Q: The target is a rhodanese-like protein from Crocosphaera watsonii: MNQFQSPPVISVEELGIRLDQDPDGLQLIDVREPQEVEIAYIEGFEVLSLSKFEQWSREIAQNFDPHKETLVLCHHGMRSEQMCLWLLNNGFTNVKNITGGIAAYSAKVDRRIPQY

The starting binder is an antibody Fv, numbered sequentially along each chain: VH: QVQLQQSGAELVRPGTSVKMSCKAAGYTSTRLYIGWIKQRPGHGLEWIGDIYIGNGRTNYNEKFKVKATLTADTSSVTAYMQLSSLTSEDSAIYYCTREFQGISKYWGQGTLVTVSA VL: DIVMTQSPSSLAMSVGQKVTLSCKSSQSLQYPGSSLNYLAWYQQKPGQSPKMLVYFASVRRSGVPDRFIGSGSGTDFTLTISSVQAEDLADYFCQQVYEYPFTFGAGTKLELK

Predicted starting complex, target first:
Amino acid sequence: MNQFQSPPVISVEELGIRLDQDPDGLQLIDVREPQEVEIAYIEGFEVLSLSKFEQWSREIAQNFDPHKETLVLCHHGMRSEQMCLWLLNNGFTNVKNITGGIAAYSAKVDRRIPQY
Amino acid sequence: QVQLQQSGAELVRPGTSVKMSCKAAGYTSTRLYIGWIKQRPGHGLEWIGDIYIGNGRTNYNEKFKVKATLTADTSSVTAYMQLSSLTSEDSAIYYCTREFQGISKYWGQGTLVTVSA
Amino acid sequence: DIVMTQSPSSLAMSVGQKVTLSCKSSQSLQYPGSSLNYLAWYQQKPGQSPKMLVYFASVRRSGVPDRFIGSGSGTDFTLTISSVQAEDLADYFCQQVYEYPFTFGAGTKLELK
């Protein structure tokens, strides 16, 4: 099937604008672990921790629209990149990786979100 | 739709304290900042401080750090501001705001405080 | 603290005229490596709470008329009303949200002749 070498991306600056203007038009997924989410969090993201992948991955098409724009977050953009590729290979058609993750968002968009 | 519902107007005497509330009605998450802003004729808008509802962490404008005390109740998603040692200079409209990325996106209706002997 | 300077303090205009409001900050409102400028514009009509019109210097809030145009970067910002309407009679405030404490300009009162 179609394989992506790199998924489409969105910058954290554009994410900041999209969260204000069109939050209901987005599926927002955070693949970080619960301990990370307790330290720092962007409002509106559903947490689907990679450690529980086997649990939630079986139900992903039931809980998410595979054709709705889906943005994937992690700490630095690495785990979320791999998740974007998995989603694209599993029926999702509109997936973007958030470049630089919550670390970049904290540094460039909302400095009130803690670094860790 | 989130609305900020502020407590009613206060008529108080100098030297007393007043506590006003700001309820984030229709909002169930505690992961939000509530800011407070003073407006007095001839003095424009002054940012007092903000509070993160989820853990009660506050940031104050140093000008108001002694005058104002910000608290929150997570179960009701309500922020409070207490003003102490009131003087006539504290007579103003006080707004609460929902801060999004630091920006005051939503504003309450304001609480008028009148300090009168 | 970052000082925000607005000009003019007041302005009287006729319906249909172009209005340009100035807001200058005492330091840059742009984080290193970010394209965003942390400046917002608010409108306050008599007897009402302020309303956000523009954030990040140039992003218009959904539902704000297209005649409101925010621009500028670094330390110099403008709000332009391309064709003033009667309902635009208000006070206009800029605010920096770059760093605590967040600070406002003194405002510009827009009056209609």

How does it sit?

A: Every structure and outcome here is a computed prediction, not an experimental finding. Heavy-chain Asp50 and Glu99 form salt bridges with target Arg112, while heavy-chain Arg98 and Lys105 pair with target Glu43 and Asp20, respectively. The light chain's CDR-L1 loop covers target Lys108 and Val109, and its CDR-L2 rests on target Ile17.

Q: Heavy-chain Tyr27 hydrogen-bonds to target Glu43, and light-chain Ser34 to the backbone of target Lys108. Would tyrosine 27 to lysine, with serine 34 to proline, strengthen binding?

A: No, it is predicted to weaken greatly, and no reliable bound arrangement emerges. Proline cannot donate serine's hydrogen bond and may distort CDR-L1, though either replacement could be responsible.

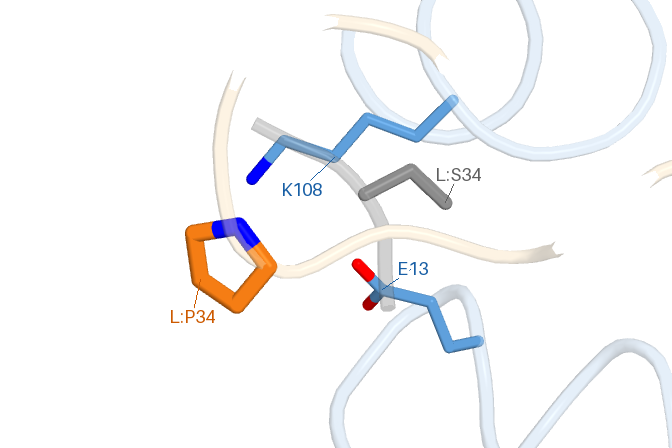
Light-chain serine 34 to proline, overlaid on the parent's pose near target Glu13 and Lys108, with the old side chain gray, the new orange and target residues blue. Only one of the repeated predictions is pictured each time, with dashes for its possible hydrogen bonds; some don't hold up in repeat predictions, and the text doesn't count them.

Q: Light-chain Tyr38 packs against target Val109 and hydrogen-bonds to the backbone there and at Lys108. Tighter or looser after tyrosine 38 to arginine?

A: Tighter, as modelled, so this becomes the parent sequence. Arginine keeps only the Val109 backbone bond, so the contacts do not explain the gain.

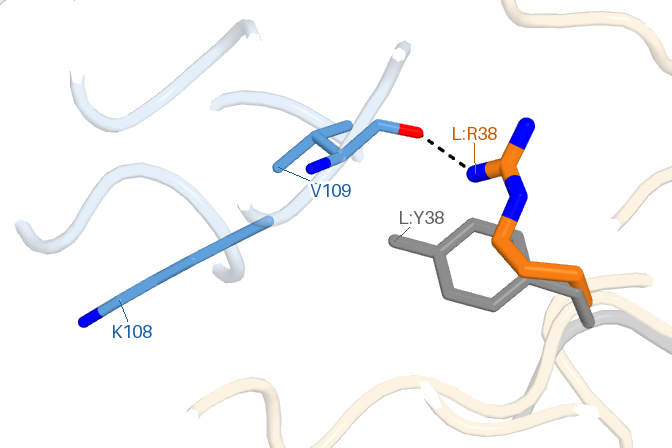
Light-chain tyrosine 38 to arginine, with target Lys108 and Val109.

Q: Light-chain Ser35 grazes target Glu13, and neighboring Leu36 packs against target Glu13 and Val109. Do serine 35 to glycine and leucine 36 to asparagine leave affinity intact?

A: No, predicted affinity drops sharply, and the binder's placement becomes uncertain. Asparagine probably covers the greasy valine poorly, and glycine may loosen the loop.

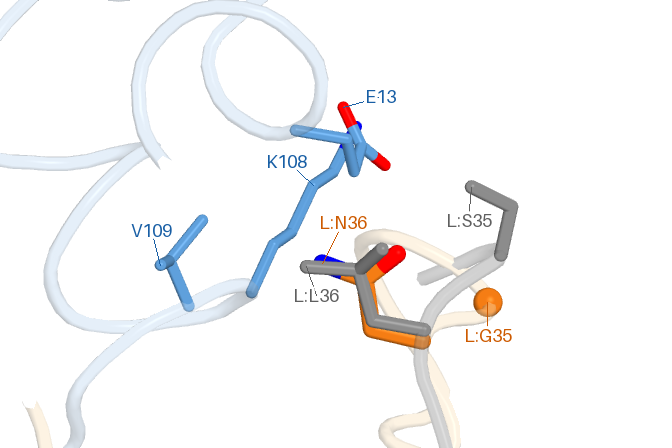
Light-chain serine 35 to glycine and leucine 36 to asparagine, overlaid on the parent's pose near target Glu13, Lys108 and Val109.

Q: Heavy-chain Phe100 lies against target Leu19 and Asp20, while light-chain Arg38 holds the target's Val109 backbone. Does phenylalanine 100 to lysine, with arginine 38 to phenylalanine, lose or gain affinity?

A: Neither, by prediction, so the parent stays. The lysine merely brushes target Arg112, and heavy-chain Gln101 leaves target Gly16. The new phenylalanine packs on Val109, and light-chain Arg60 and Tyr100 gain hydrogen bonds, perhaps offsetting the losses.

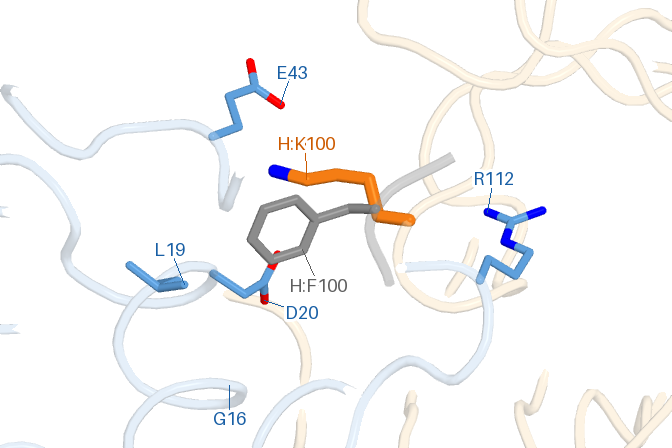
Heavy-chain phenylalanine 100 to lysine, with target Gly16, Leu19, Asp20, Glu43 and Arg112.

Q: Neither heavy-chain Gly54 nor light-chain Ala57 steadily touches the target. Would glycine 54 to tyrosine, with alanine 57 to glycine, strengthen binding?

A: Yes, it is predicted to, and both carry forward. The tyrosine, in CDR-H2, packs against and hydrogen-bonds to target Glu38, and heavy-chain Arg31 gains a bond to the target's Val37 backbone. The new glycine makes no steady contact, so the tyrosine is the likelier cause, though it is not tested alone.

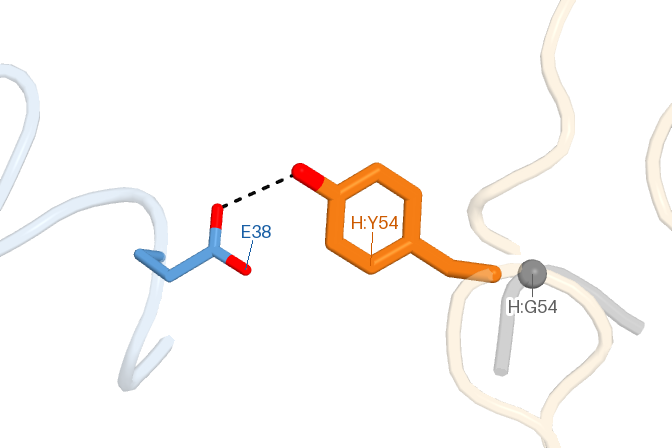
Heavy-chain glycine 54 to tyrosine, with target Glu38.

Q: Besides those contacts, heavy-chain Arg31 leans on target Tyr41. Tighter or looser after heavy-chain arginine 31 to leucine and tyrosine 54 to phenylalanine?

A: Much looser, in the prediction. Leucine still meets Tyr41 but cannot bond to Val37, and phenylalanine, lacking the hydroxyl, loses Glu38. This acidic patch seems to want hydrogen-bond donors.

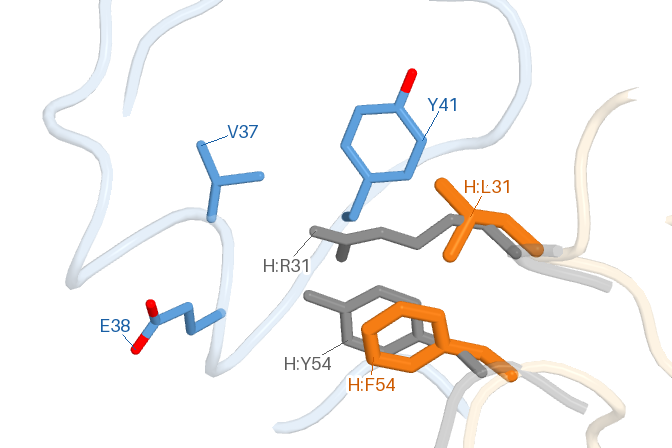
Heavy-chain arginine 31 to leucine and tyrosine 54 to phenylalanine, with target Val37, Glu38 and Tyr41.

Q: Light-chain Tyr31 packs against target Lys108 and Arg111. Does tyrosine 31 to aspartate leave affinity intact?

A: No, computed affinity drops, even though aspartate forms a salt bridge with Arg111 and nearby residues add contacts. An exposed charge pair probably cannot repay the loss of a ring lying against those long side chains.

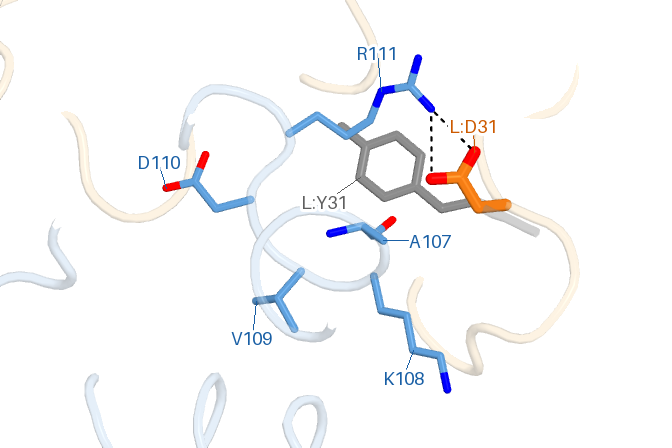
Light-chain tyrosine 31 to aspartate, with target Ala107 through Arg111.

Q: Heavy-chain Tyr27 now only grazes target Glu43. Does tyrosine 27 to arginine lose or gain affinity?

A: Neither is predicted, and the parent stands. Arginine finds no lasting contact despite the nearby acid. This tolerance of a positive charge suggests that proline did the damage in the first variant.

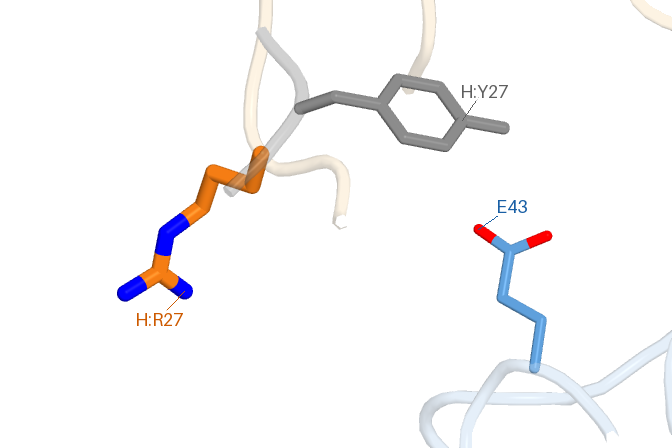
Heavy-chain tyrosine 27 to arginine, with target Glu43.

Q: Light-chain Phe102, in CDR-L3, just reaches target Arg112. Would phenylalanine 102 to tyrosine strengthen binding?

A: No, modelled binding stays about the same, and the parent is kept. Contact with Arg112 remains marginal, and the added hydroxyl apparently finds no target partner.

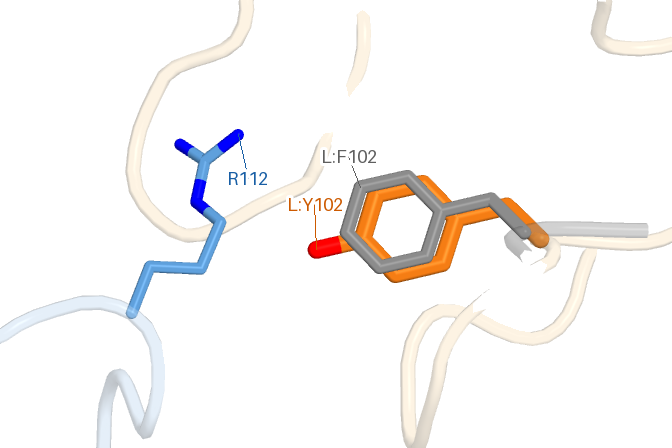
Light-chain phenylalanine 102 to tyrosine, with target Arg112.

Q: Light-chain Leu36 sits against target Glu13 and Val109. Tighter or looser after leucine 36 to phenylalanine?

A: Looser, as computed. The ring keeps Glu13 but trades Val109 for target Ile17. Heavy-chain Gln101 shifts from target Tyr105 to Val109, and light-chain Phe56 leaves target Gly16. The extra bulk probably disturbs a snug fit.

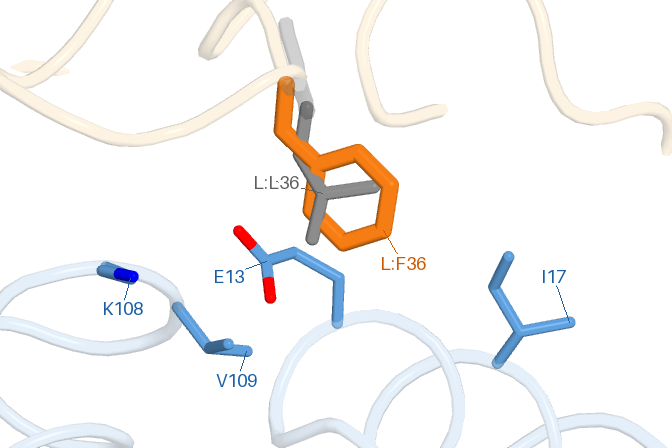
Light-chain leucine 36 to phenylalanine, with target Glu13, Ile17, Lys108 and Val109.

Q: Light-chain Pro32 skims target Lys108 and Arg111. Does proline 32 to glutamate leave affinity intact?

A: Yes, predicted affinity is about unchanged, so the parent remains. Glutamate stays just as peripheral, apparently too poorly placed to pair with either positive charge.

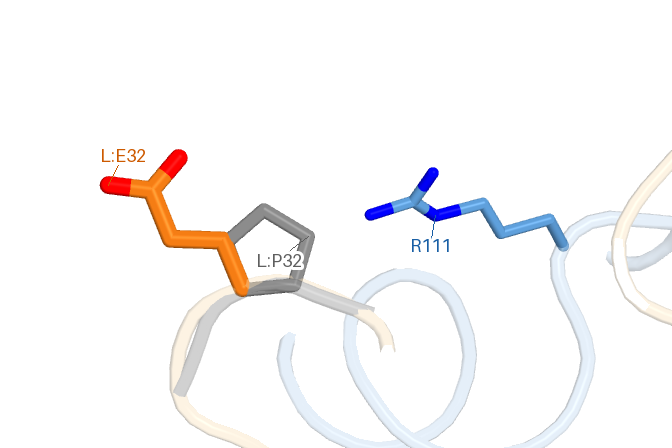
Light-chain proline 32 to glutamate, with target Arg111.

Q: Light-chain Tyr31 covers target Lys108 and Arg111, and light-chain Ser34 bonds to the Lys108 backbone. Does tyrosine 31 to aspartate, with serine 34 to histidine, lose or gain affinity?

A: It is predicted to lose affinity. The Arg111 salt bridge appears again, but histidine packs on Lys108 without serine's bond, and light-chain Arg38 comes close to the like-charged Arg111. Aspartate alone also loses, so histidine's share is unclear.

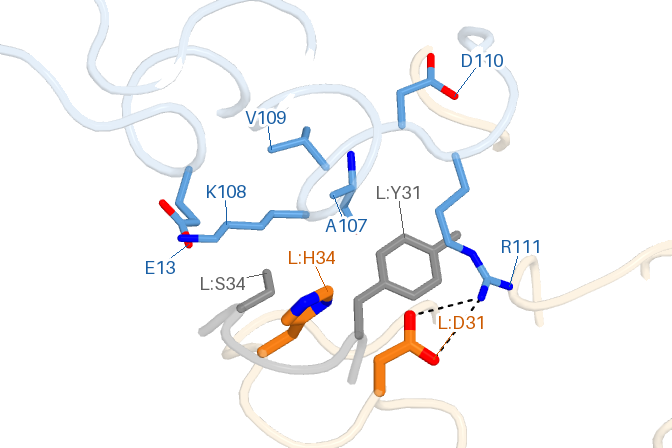
Light-chain tyrosine 31 to aspartate and serine 34 to histidine, with target Glu13 and Ala107 through Arg111.

Q: Heavy-chain Tyr27 brushes target Glu43, and heavy-chain Tyr54 grips target Glu38. Would tyrosine 27 to alanine, with tyrosine 54 to glycine, strengthen binding?

A: No, modelled binding weakens. Neither small residue holds the target, and heavy-chain Arg31 loses its bond to target Val37. That bond comes and goes with Tyr54, suggesting the tyrosine helps position the arginine.

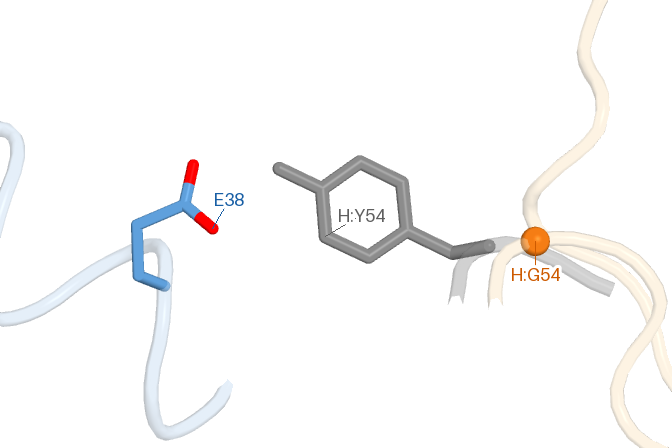
Heavy-chain tyrosine 54 to glycine, with target Glu38.

Q: Light-chain Tyr98 grazes target Arg111, and light-chain Tyr100 packs against target Arg112. Tighter or looser after tyrosine 98 to lysine and tyrosine 100 to phenylalanine?

A: Looser, by prediction. Phenylalanine keeps the Arg112 packing, but lysine makes no steady contact, and some packing on target Tyr105 and Gly16 disappears. A positive charge may be unwelcome beside these arginines, although the replacements are not separated.

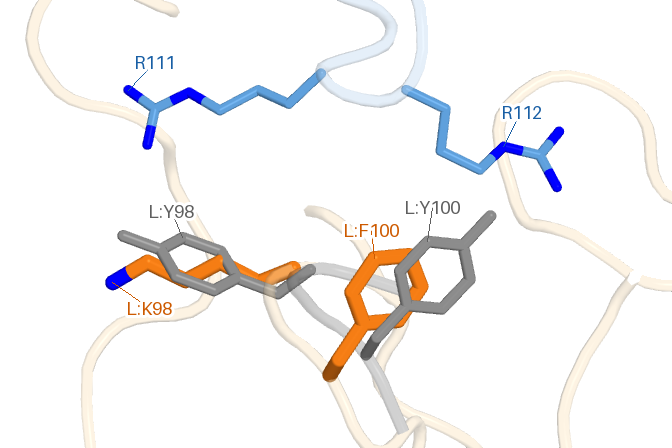
Light-chain tyrosine 98 to lysine and tyrosine 100 to phenylalanine, with target Arg111 and Arg112.

Q: Heavy-chain Leu32 has no steady target contact, and light-chain Arg38 bonds to the target's Val109 backbone. Do leucine 32 to isoleucine and arginine 38 to glutamine leave affinity intact?

A: Predicted affinity actually increases, and both join the parent sequence. Isoleucine brushes target Glu43, glutamine keeps the backbone bond, and light-chain Phe56 gains packing on Val109. A neutral donor may suit this positively charged stretch better, but either replacement could contribute.

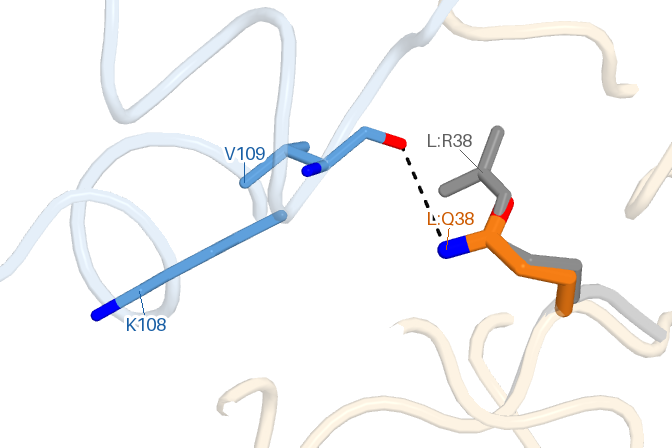
Light-chain arginine 38 to glutamine, with target Lys108 and Val109.

Q: Light-chain Val59 rests on target Ile17. Does valine 59 to threonine lose or gain affinity?

A: Neither, as modelled, and the parent is retained. Threonine preserves the Ile17 packing, probably because it shares valine's branched shape.

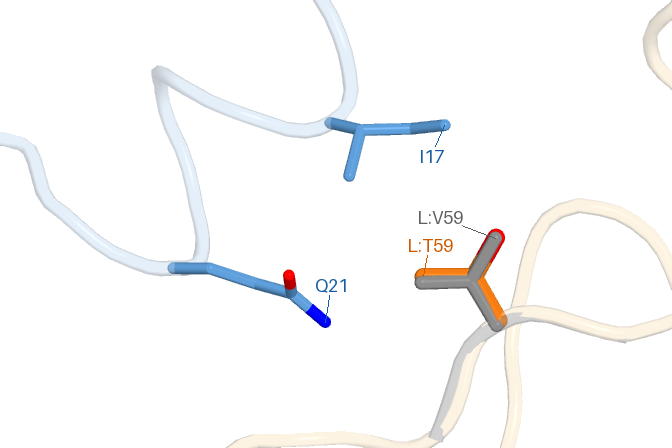
Light-chain valine 59 to threonine, with target Ile17 and Gln21.

Q: Heavy-chain Gly102 just meets target Arg112, and light-chain Gln38 bonds to the target's Val109 backbone. Would glycine 102 to glutamine, with glutamine 38 to phenylalanine, strengthen binding?

A: No, predicted binding stays about the same, so neither is kept. The new glutamine packs against target Asp110 and Arg112 and bonds to the Arg111 backbone. Phenylalanine swaps the Val109 bond for packing, while light-chain Phe56 loses that valine. Gains and losses may cancel.

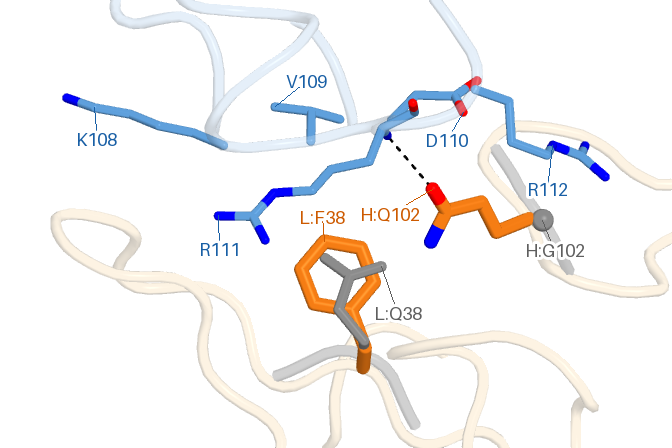
Heavy-chain glycine 102 to glutamine and light-chain glutamine 38 to phenylalanine, with target Lys108 through Arg112.

Q: Which design comes out best?

A: The one carrying heavy-chain leucine 32 to isoleucine and glycine 54 to tyrosine, plus light-chain tyrosine 38 to glutamine and alanine 57 to glycine. It has a confidently modelled interface and is predicted to bind far better than the start: VH: QVQLQQSGAELVRPGTSVKMSCKAAGYTSTRIYIGWIKQRPGHGLEWIGDIYIYNGRTNYNEKFKVKATLTADTSSVTAYMQLSSLTSEDSAIYYCTREFQGISKYWGQGTLVTVSA VL: DIVMTQSPSSLAMSVGQKVTLSCKSSQSLQYPGSSLNQLAWYQQKPGQSPKMLVYFGSVRRSGVPDRFIGSGSGTDFTLTISSVQAEDLADYFCQQVYEYPFTFGAGTKLELK

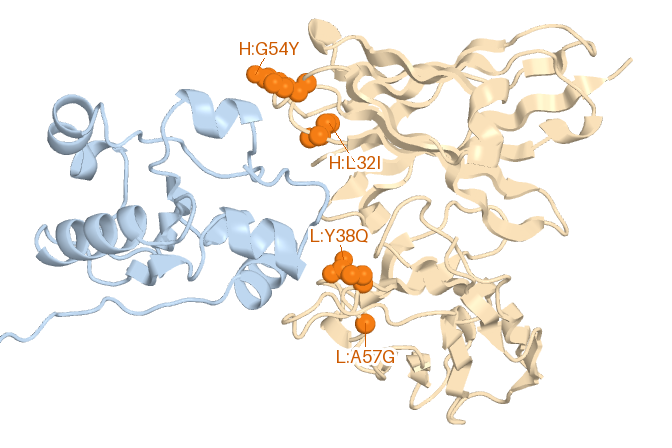
The final complex, with the target pale blue, the binder pale orange and side chains that differ from the start as orange spheres.

Q: What does this target want from a binder?

A: The predictions favor hydrogen-bond donors at target Val37 and Glu38, supplied by heavy-chain Tyr54 and Arg31, which also forms a salt bridge with Glu38 in the final design. Along target Lys108 to Arg111, they favor a ring at light-chain 31, serine at 34 and leucine at 36. Light-chain 38 accepts varied side chains, with glutamine in the best design.

The salt bridges from heavy-chain Asp50 and Glu99 to target Arg112, Arg98 to Glu43 and Lys105 to Asp20 persist, though no variant tests them. Heavy-chain 27 and light-chain 32, 59 and 102 tolerate single replacements without predicted gain.

The predictions argue against stripping the donors near target Glu38, enlarging light-chain Leu36 or trading light-chain Tyr31 for a salt bridge. Proline at light-chain 34 and the glycine-asparagine pair at 35 and 36 also look best avoided.